# Exploring a minibinder's interface with an HPt domain

The target is an HPt domain-containing protein from an unclassified Picosynechococcus.

Target sequence: MFDDSRLAAEISLDDLMEIVSDDVEVLKDVLKSFLEDAPKLLQEMQNGLLSQDLETIERNAHTLKSNSRLFRAKIFAEQCQALEDNARQSNWSSVTVQVPKLCQNFQVIARVLTAKLEQL

Starting minibinder: SEIEDEIDELTQLRKLLLQAAPQVGVDFKRQSADYEQGIGLTDEEYKELTVRSASAIERLKMFAPKVARMIEALKKQ

Modelled complex:
Amino acid sequence: MFDDSRLAAEISLDDLMEIVSDDVEVLKDVLKSFLEDAPKLLQEMQNGLLSQDLETIERNAHTLKSNSRLFRAKIFAEQCQALEDNARQSNWSSVTVQVPKLCQNFQVIARVLTAKLEQL
Amino acid sequence: SEIEDEIDELTQLRKLLLQAAPQVGVDFKRQSADYEQGIGLTDEEYKELTVRSASAIERLKMFAPKVARMIEALKKQ
Repeated sequence: MFDDSRLAAEISLDDLMEIVSDDVEVLKDVLKSFLEDAPKLLQEMQNGLLSQDLETIERNAHTLKSNSRLFRAKIFAEQCQALEDNARQSNWSSVTVQVPKLCQNFQVIARVLTAKLEQL
Repeated sequence: SEIEDEIDELTQLRKLLLQAAPQVGVDFKRQSADYEQGIGLTDEEYKELTVRSASAIERLKMFAPKVARMIEALKKQ
């Protein structure tokens, strides 16, 4: 079974810190913005399961994929990529399993990023 | 491609920066309302929050065009 520690182990803020020129307060605000926005994207995906809205699931998976790469969350980004691809292909049997799993795995990502945010 | 992935990443970063600035303002308004009702912050903490919120908004708005220039530079490769 997939281990939560593998989701967490790759997460790093080093790339973002470089882009914001070591401005810790801007980095904190970017992290807060993501932690506020991502649950909304996930809720929209869950609603998409109920309303059969594959376009929203695909679009939001793409956004989460790109966001996750900012934090070097490569395993989570790969899961987002797989969901994006299956939504694009109308693979409902995969999408209905993947969306709840992505929500579960996001809790690990959020916990790690929140801990890093508190230590800044 | 790796360049396209990097453009996507920076595009999302720019979006997060632009979203964070008004969210700082929304959070400040919420805490100001609590302060007016006597909840949470001392007078000194509220003054510090006010200064920090204004400064944060200015810096977030400064970095968004910087990221946009990085995106444009990558598109020219």

All structures and effects described here are computed, and none has been confirmed by experiment.

## The middle of helix 1

The first variant has lysine in place of the binder's Gln19, and it is predicted to be neutral. The glutamine only grazes the target's Ser33 and Asp37, whereas lysine forms a salt bridge with Asp37. An exposed ion pair may gain little over leaving both charges in water. The starting sequence remains the working design.

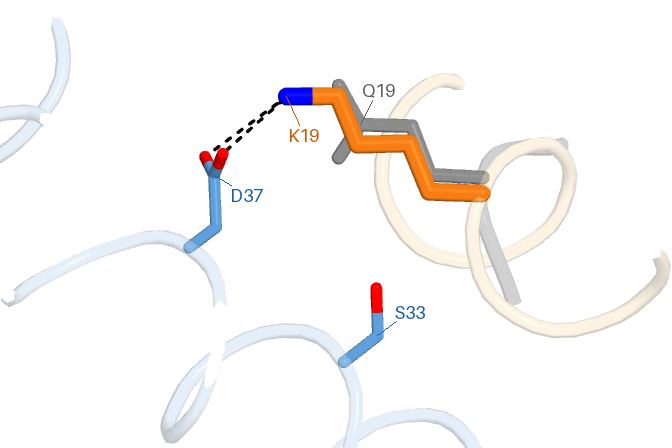
Lysine in place of Gln19 near Ser33 and Asp37, with the old side chain gray, the new one orange and target residues blue, as in all close-ups. Dashes in these pictures mark polar contacts in a single prediction; the text follows the consensus of the predictions, so the two can differ.

With glycine in place of Leu17 in the binder, predicted affinity falls sharply. The leucine rests against the target's Val30, and without it no reliable bound arrangement emerges. Glycine removes a hydrophobic contact and also tends to loosen helices, so either effect could be responsible. Leu17 stays.

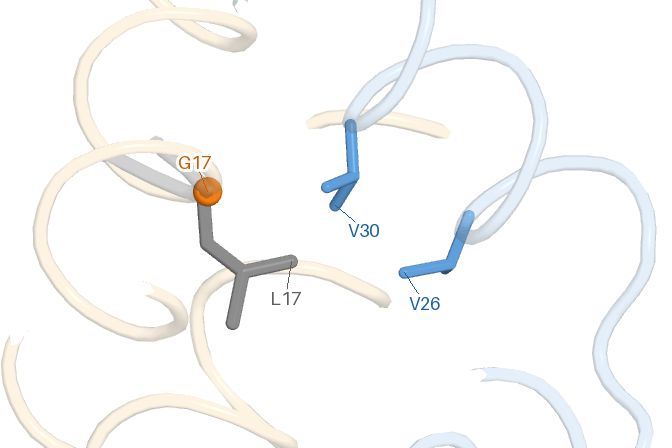
Glycine in place of Leu17, with the target's Val26 and Val30.

## Hydrophobic contacts from both helices

Serine in place of the binder's Leu16, combined with asparagine in place of Phe63 on helix 2, comes out behind in the prediction. Leu16 lies against the target's Val30, Ser33 and Phe34 and makes a backbone hydrogen bond to Ser33, while Phe63 covers Val20, Ser21, Asp23 and Val26. Both smaller, polar replacements merely brush the target. Lost hydrophobic burial probably outweighs the contacts gained elsewhere, although the cost cannot be divided between the two mutations. Neither is kept.

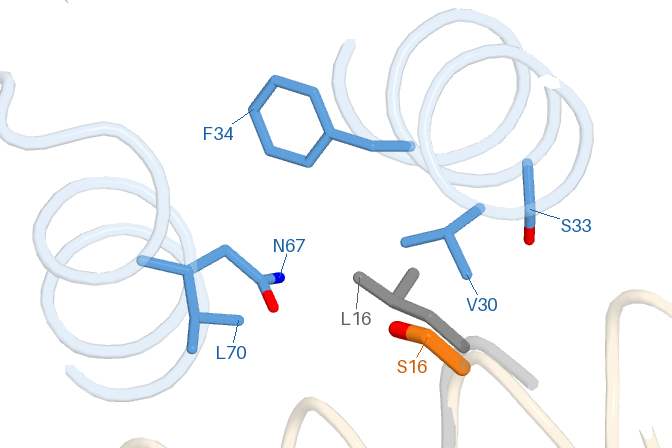
Serine in place of Leu16, with the target's Val30, Ser33, Phe34, Asn67 and Leu70.

Glycine in place of Leu60, on the binder's helix 2, is predicted to diminish binding. Leucine leans on the target's Asp29, while glycine makes no lasting contact. The binder's Ala20 also loses Asp29, and its Arg59 moves from the target's Asp23 toward Glu25 and Asp29. These shifts suggest that Leu60 helps seat its neighbors, and it is retained.

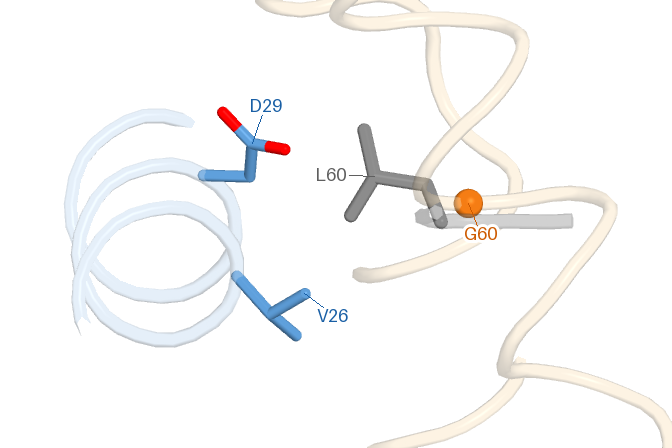
Glycine in place of Leu60, with the target's Val26 and Asp29.

## Along the binding face of helix 1

The next variant puts aspartate in place of the binder's Glu9 and asparagine in place of Ala20, and its predicted affinity is much lower. Glu9 touches the target's Arg69; Asp9 makes a salt bridge with it and a hydrogen bond to Ser66. Asn20 trades alanine's contact with the target's Asp29 for a hydrogen bond to Ser33. Meanwhile, the binder's Leu60 loses Asp29 and its Arg59 again changes partners. New polar bonds evidently do not guarantee a gain, and the pair is dropped without revealing each mutation's share.

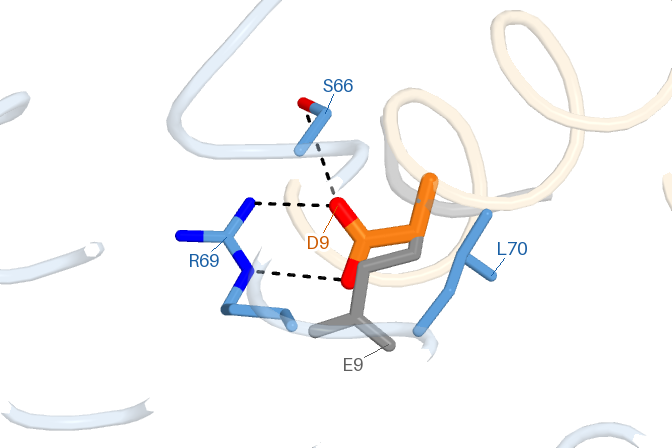
Aspartate in place of Glu9, with the target's Ser66, Arg69 and Leu70.

Valine in place of the binder's Leu13 leaves predicted affinity about level. Leucine sits in a hydrophobic patch formed by the target's Leu16, Ile19, Val30 and Leu70, and the shorter valine still reaches all but Val30. The patch seems to tolerate a smaller nonpolar side chain, but the working design keeps leucine.

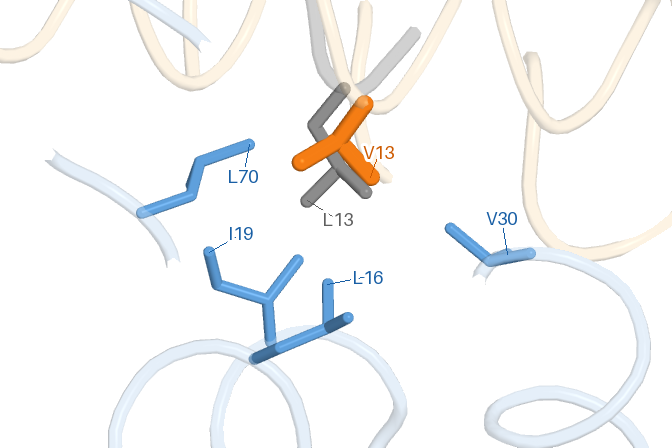
Valine in place of Leu13, with the target's Leu16, Ile19, Val30 and Leu70.

## Around the target's Asp23 and Asp29

Tryptophan in place of Arg59, on the binder's helix 2, is predicted to be strongly deleterious. Arginine forms a salt bridge with the target's Asp23, whereas the tryptophan variant yields no convincing complex. A bulky, uncharged ring is plausibly a poor match for this acidic surface, so Arg59 remains.

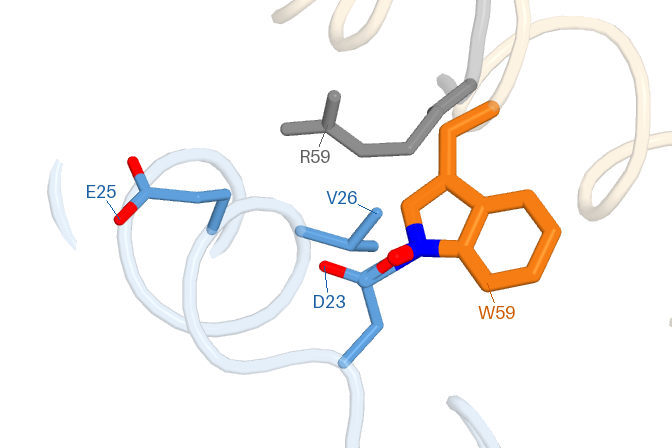
Tryptophan in place of Arg59, with the target's Asp23, Glu25 and Val26.

Proline in place of the binder's Ala20 comes out far behind in the prediction. Alanine fits against the target's Asp29, but with proline the binder's placement becomes uncertain. Proline lacks the backbone NH needed for helical hydrogen bonding and may distort helix 1. The mutation is discarded.

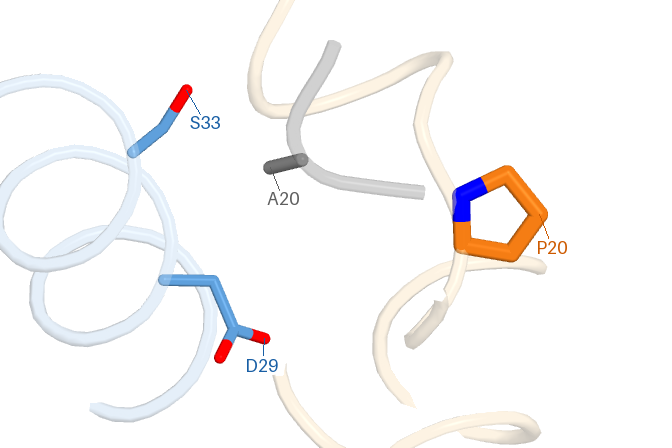
Proline in place of Ala20, overlaid on the earlier design's pose, with the target's Asp29 and Ser33.

## The N-terminal part of helix 1

On its own, aspartate in place of the binder's Glu9 is predicted to boost binding. Simple contact with the target's Arg69 again becomes a salt bridge, joined by a hydrogen bond to Ser66, and the binder's Asp5 nestles against Arg69 too. The shorter side chain appears to hold its carboxylate within reach of both partners. This result points to Asn20 as the liability in the earlier pair, perhaps because it is too large or polar for that spot. Asp9 enters the working design.

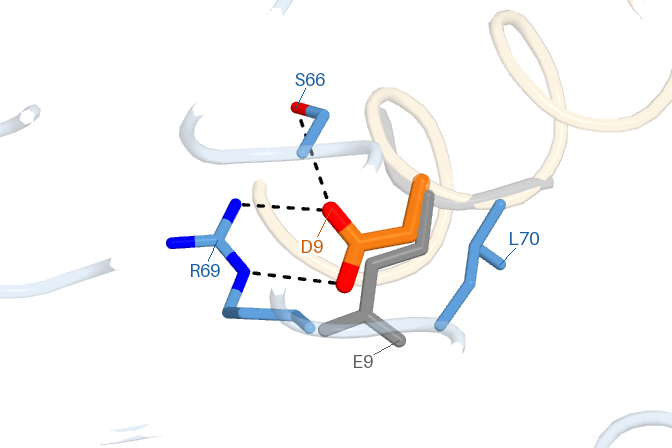
Aspartate in place of Glu9, with the target's Ser66, Arg69 and Leu70.

Next door in the binder, glutamate in place of Asp8 is predicted to be neutral. Both acids form a hydrogen bond to the target's His62, and glutamate adds some surface contact with it. Length seems less important here than at position 9, and Asp8 stays.

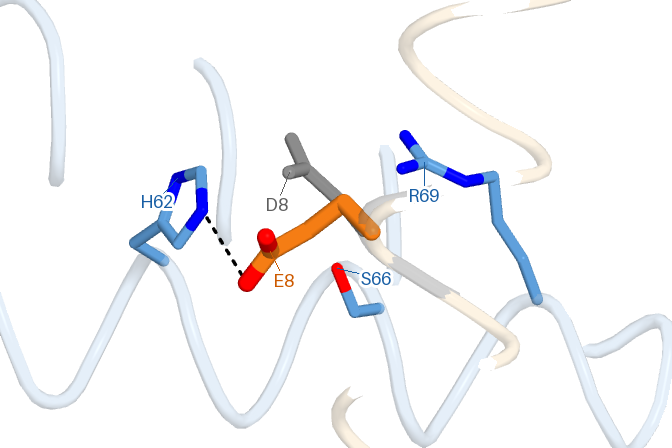
Glutamate in place of Asp8, with the target's His62, Ser66 and Arg69.

Predicted affinity falls steeply with valine in place of the binder's Leu10. The leucine only skims the target's Ile19, so its contacts do not explain why the variant lacks a dependable binding mode. Leu10 might support the binder's own fold, which the beta-branched valine could disturb. Leucine is retained.

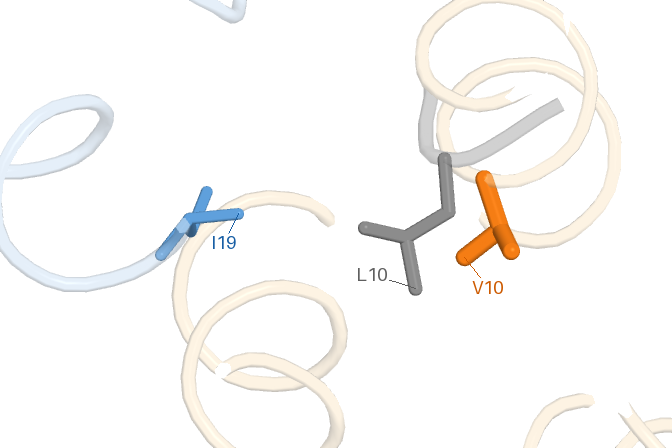
Valine in place of Leu10, with the target's Ile19.

## Near the target's acidic residues

With arginine in place of Ala56 on the binder's helix 2, predicted affinity rises. Alanine scarcely reaches the target's Asp29, while arginine forms a salt bridge with it and lies along Glu25. It also approaches the target's positively charged Lys32, but the attraction to the acids apparently outweighs that repulsion. Arg56 joins Asp9 in the working design.

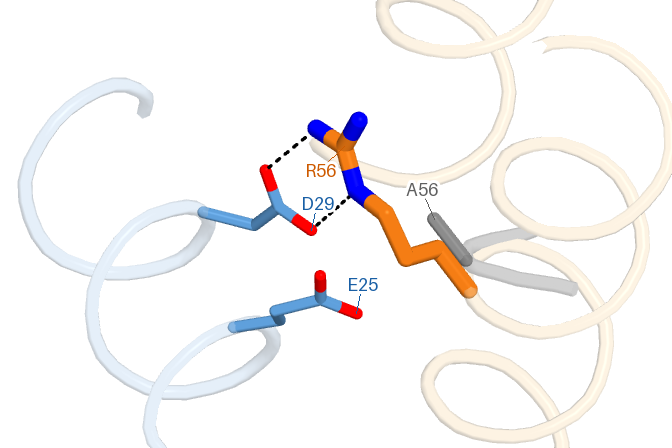
Arginine in place of Ala56, with the target's Glu25 and Asp29.

Lysine in place of the binder's Gln19, now in this updated background, again has no appreciable effect on predicted affinity. As before, glancing contacts with the target's Ser33 and Asp37 give way to a salt bridge with Asp37. That bridge seems to add little, and glutamine remains.

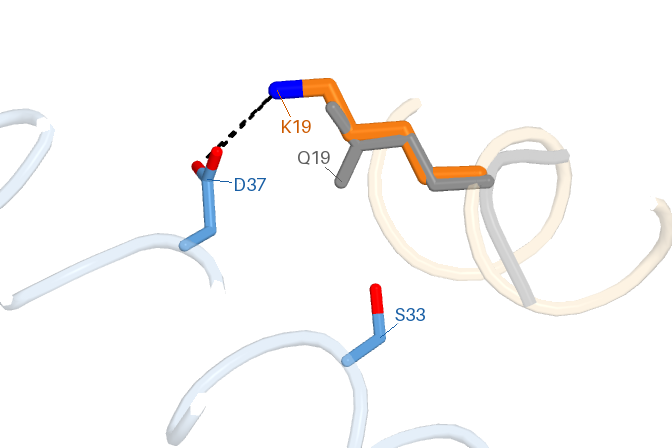
Lysine in place of Gln19, with the target's Ser33 and Asp37.

## Further along helix 2

Lysine in place of the binder's Glu58 comes out about even in the prediction. Neither residue makes a persistent contact with the target, which probably explains why reversing the charge matters so little. The working design is unchanged.

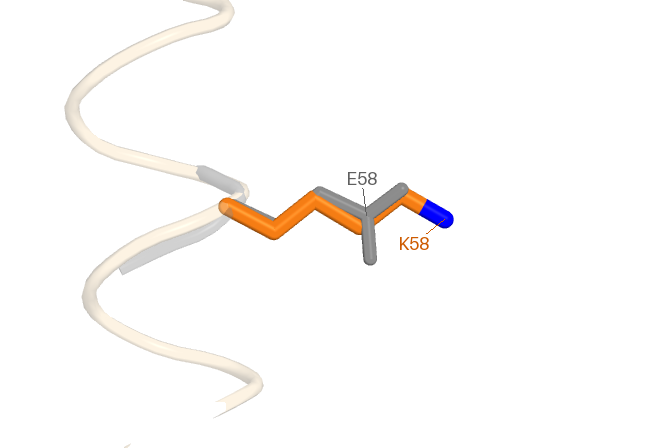
Lysine in place of Glu58, with no target residue close enough to be drawn.

A variant with tyrosine in place of the binder's Phe63 and aspartate in place of Pro65 is predicted to be beneficial. Tyrosine preserves the ring's contacts with the target's Val20, Ser21 and Val26, adds contact with Asp23, and forms a hydrogen bond to the backbone of Val20. The binder's Lys66, however, loses a hydrogen bond to Ser21. Position 65 has no sustained target contact either way, though removing proline could steady helix 2. Either mutation could account for the gain, and both are carried forward.

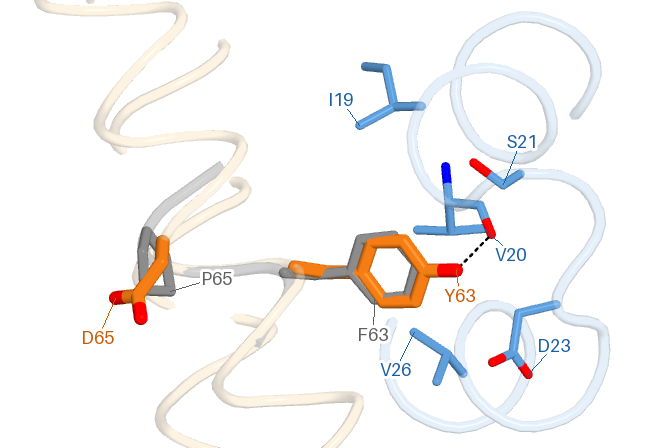
Tyrosine in place of Phe63 and aspartate in place of Pro65, with the target's Ile19, Val20, Ser21, Asp23 and Val26.

## Polar contacts on both helices

Alanine in place of the binder's Asp8 leaves predicted affinity essentially unchanged. The hydrogen bond to the target's His62 disappears, leaving only faint contact with His62 and Ser66. Together with the glutamate variant, this suggests that position 8 contributes little. Asp8 is kept.

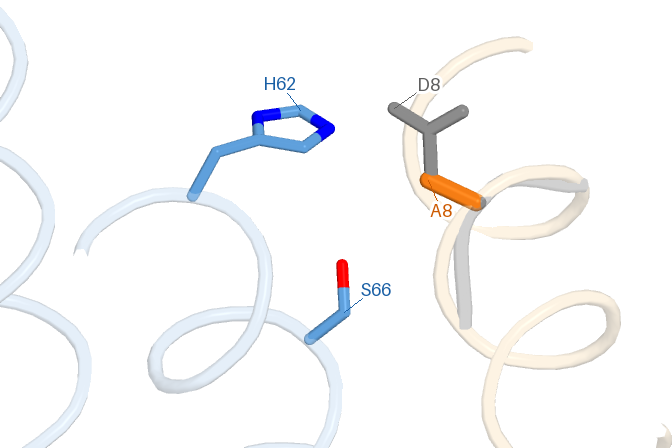
Alanine in place of Asp8, with the target's His62 and Ser66.

Tryptophan in place of the binder's Asp9, together with tyrosine in place of Arg56, is predicted to diminish binding greatly. Trp9 spreads over the target's Ile19, Ser66, Arg69 and Leu70, but gives up the bonds to Ser66 and Arg69. Tyr56 makes hydrogen bonds to the target's Asp29 and the backbone of Glu25, but cannot form a salt bridge. The binder's Leu16 also loses Phe34 and its hydrogen bond to Ser33. The rings seem not to repay the lost charge pairs, though their separate effects are unknown. Both mutations are set aside.

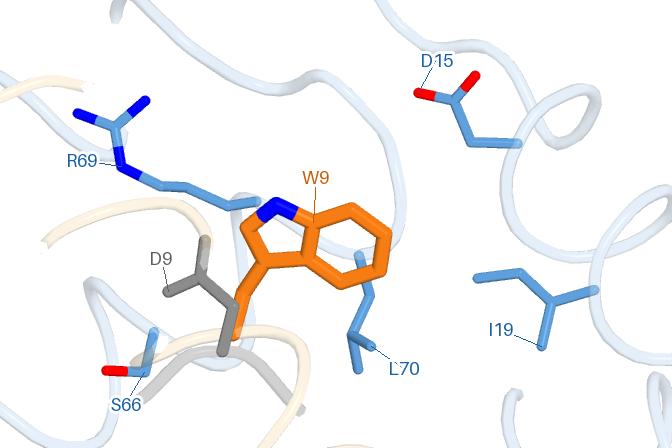
Tryptophan in place of Asp9, with the target's Asp15, Ile19, Ser66, Arg69 and Leu70.

Lysine in place of Arg52, on the binder's helix 2, is predicted to be neutral. Arginine's salt bridge with the target's Glu25 vanishes, lysine finds no regular partner, and the binder's Arg56 also slips off Glu25. The bridge therefore looks dispensable, but the working design keeps Arg52.

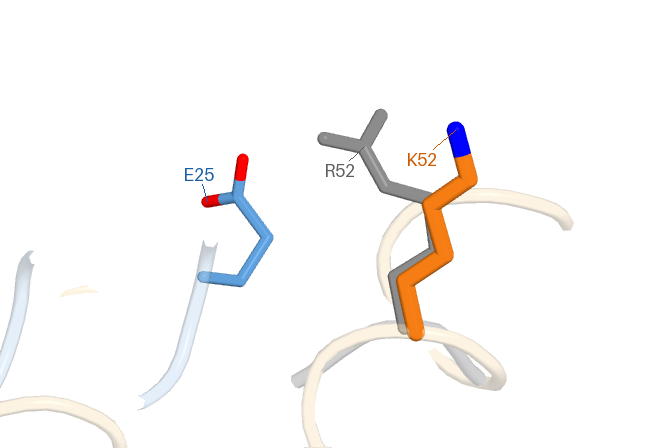
Lysine in place of Arg52, with the target's Glu25.

## The whole interface

The best design carries Asp9, Arg56, Tyr63 and Asp65. It comes out far ahead of the starting sequence in the prediction, with a confidently modelled interface.

Final minibinder: SEIEDEIDDLTQLRKLLLQAAPQVGVDFKRQSADYEQGIGLTDEEYKELTVRSASRIERLKMYADKVARMIEALKKQ

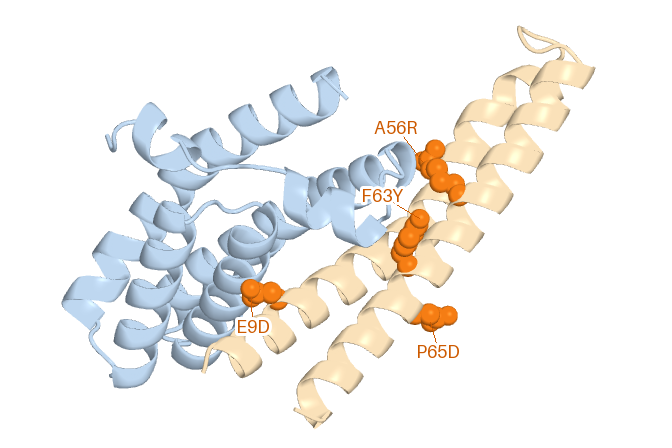
The final complex, with the target pale blue, the binder pale orange and side chains that differ from the start shown as orange spheres.

The predictions favor a hydrophobic center, with binder positions 13, 16 and 17 covering the target's surface around Val30. Leucine suits them, and valine is tolerated at 13. Small Ala20 and Leu60 sit against the target's Asp29, while an aromatic ring at binder position 63 covers Val20 and Val26, with tyrosine favored when accompanied by Asp65.

Around that center, the predictions favor complementary charges: a short acid at binder position 9 for the target's Ser66 and Arg69, and arginines at 56 and 59 for its Asp23, Glu25 and Asp29. Binder positions 8, 19, 52 and 58 tolerate the substitutions tried. The changes to avoid are glycine at 17 or 60, proline or asparagine at 20, valine at 10, tryptophan at 59, small polar residues at 16 and 63 together, and aromatic rings at 9 and 56 together.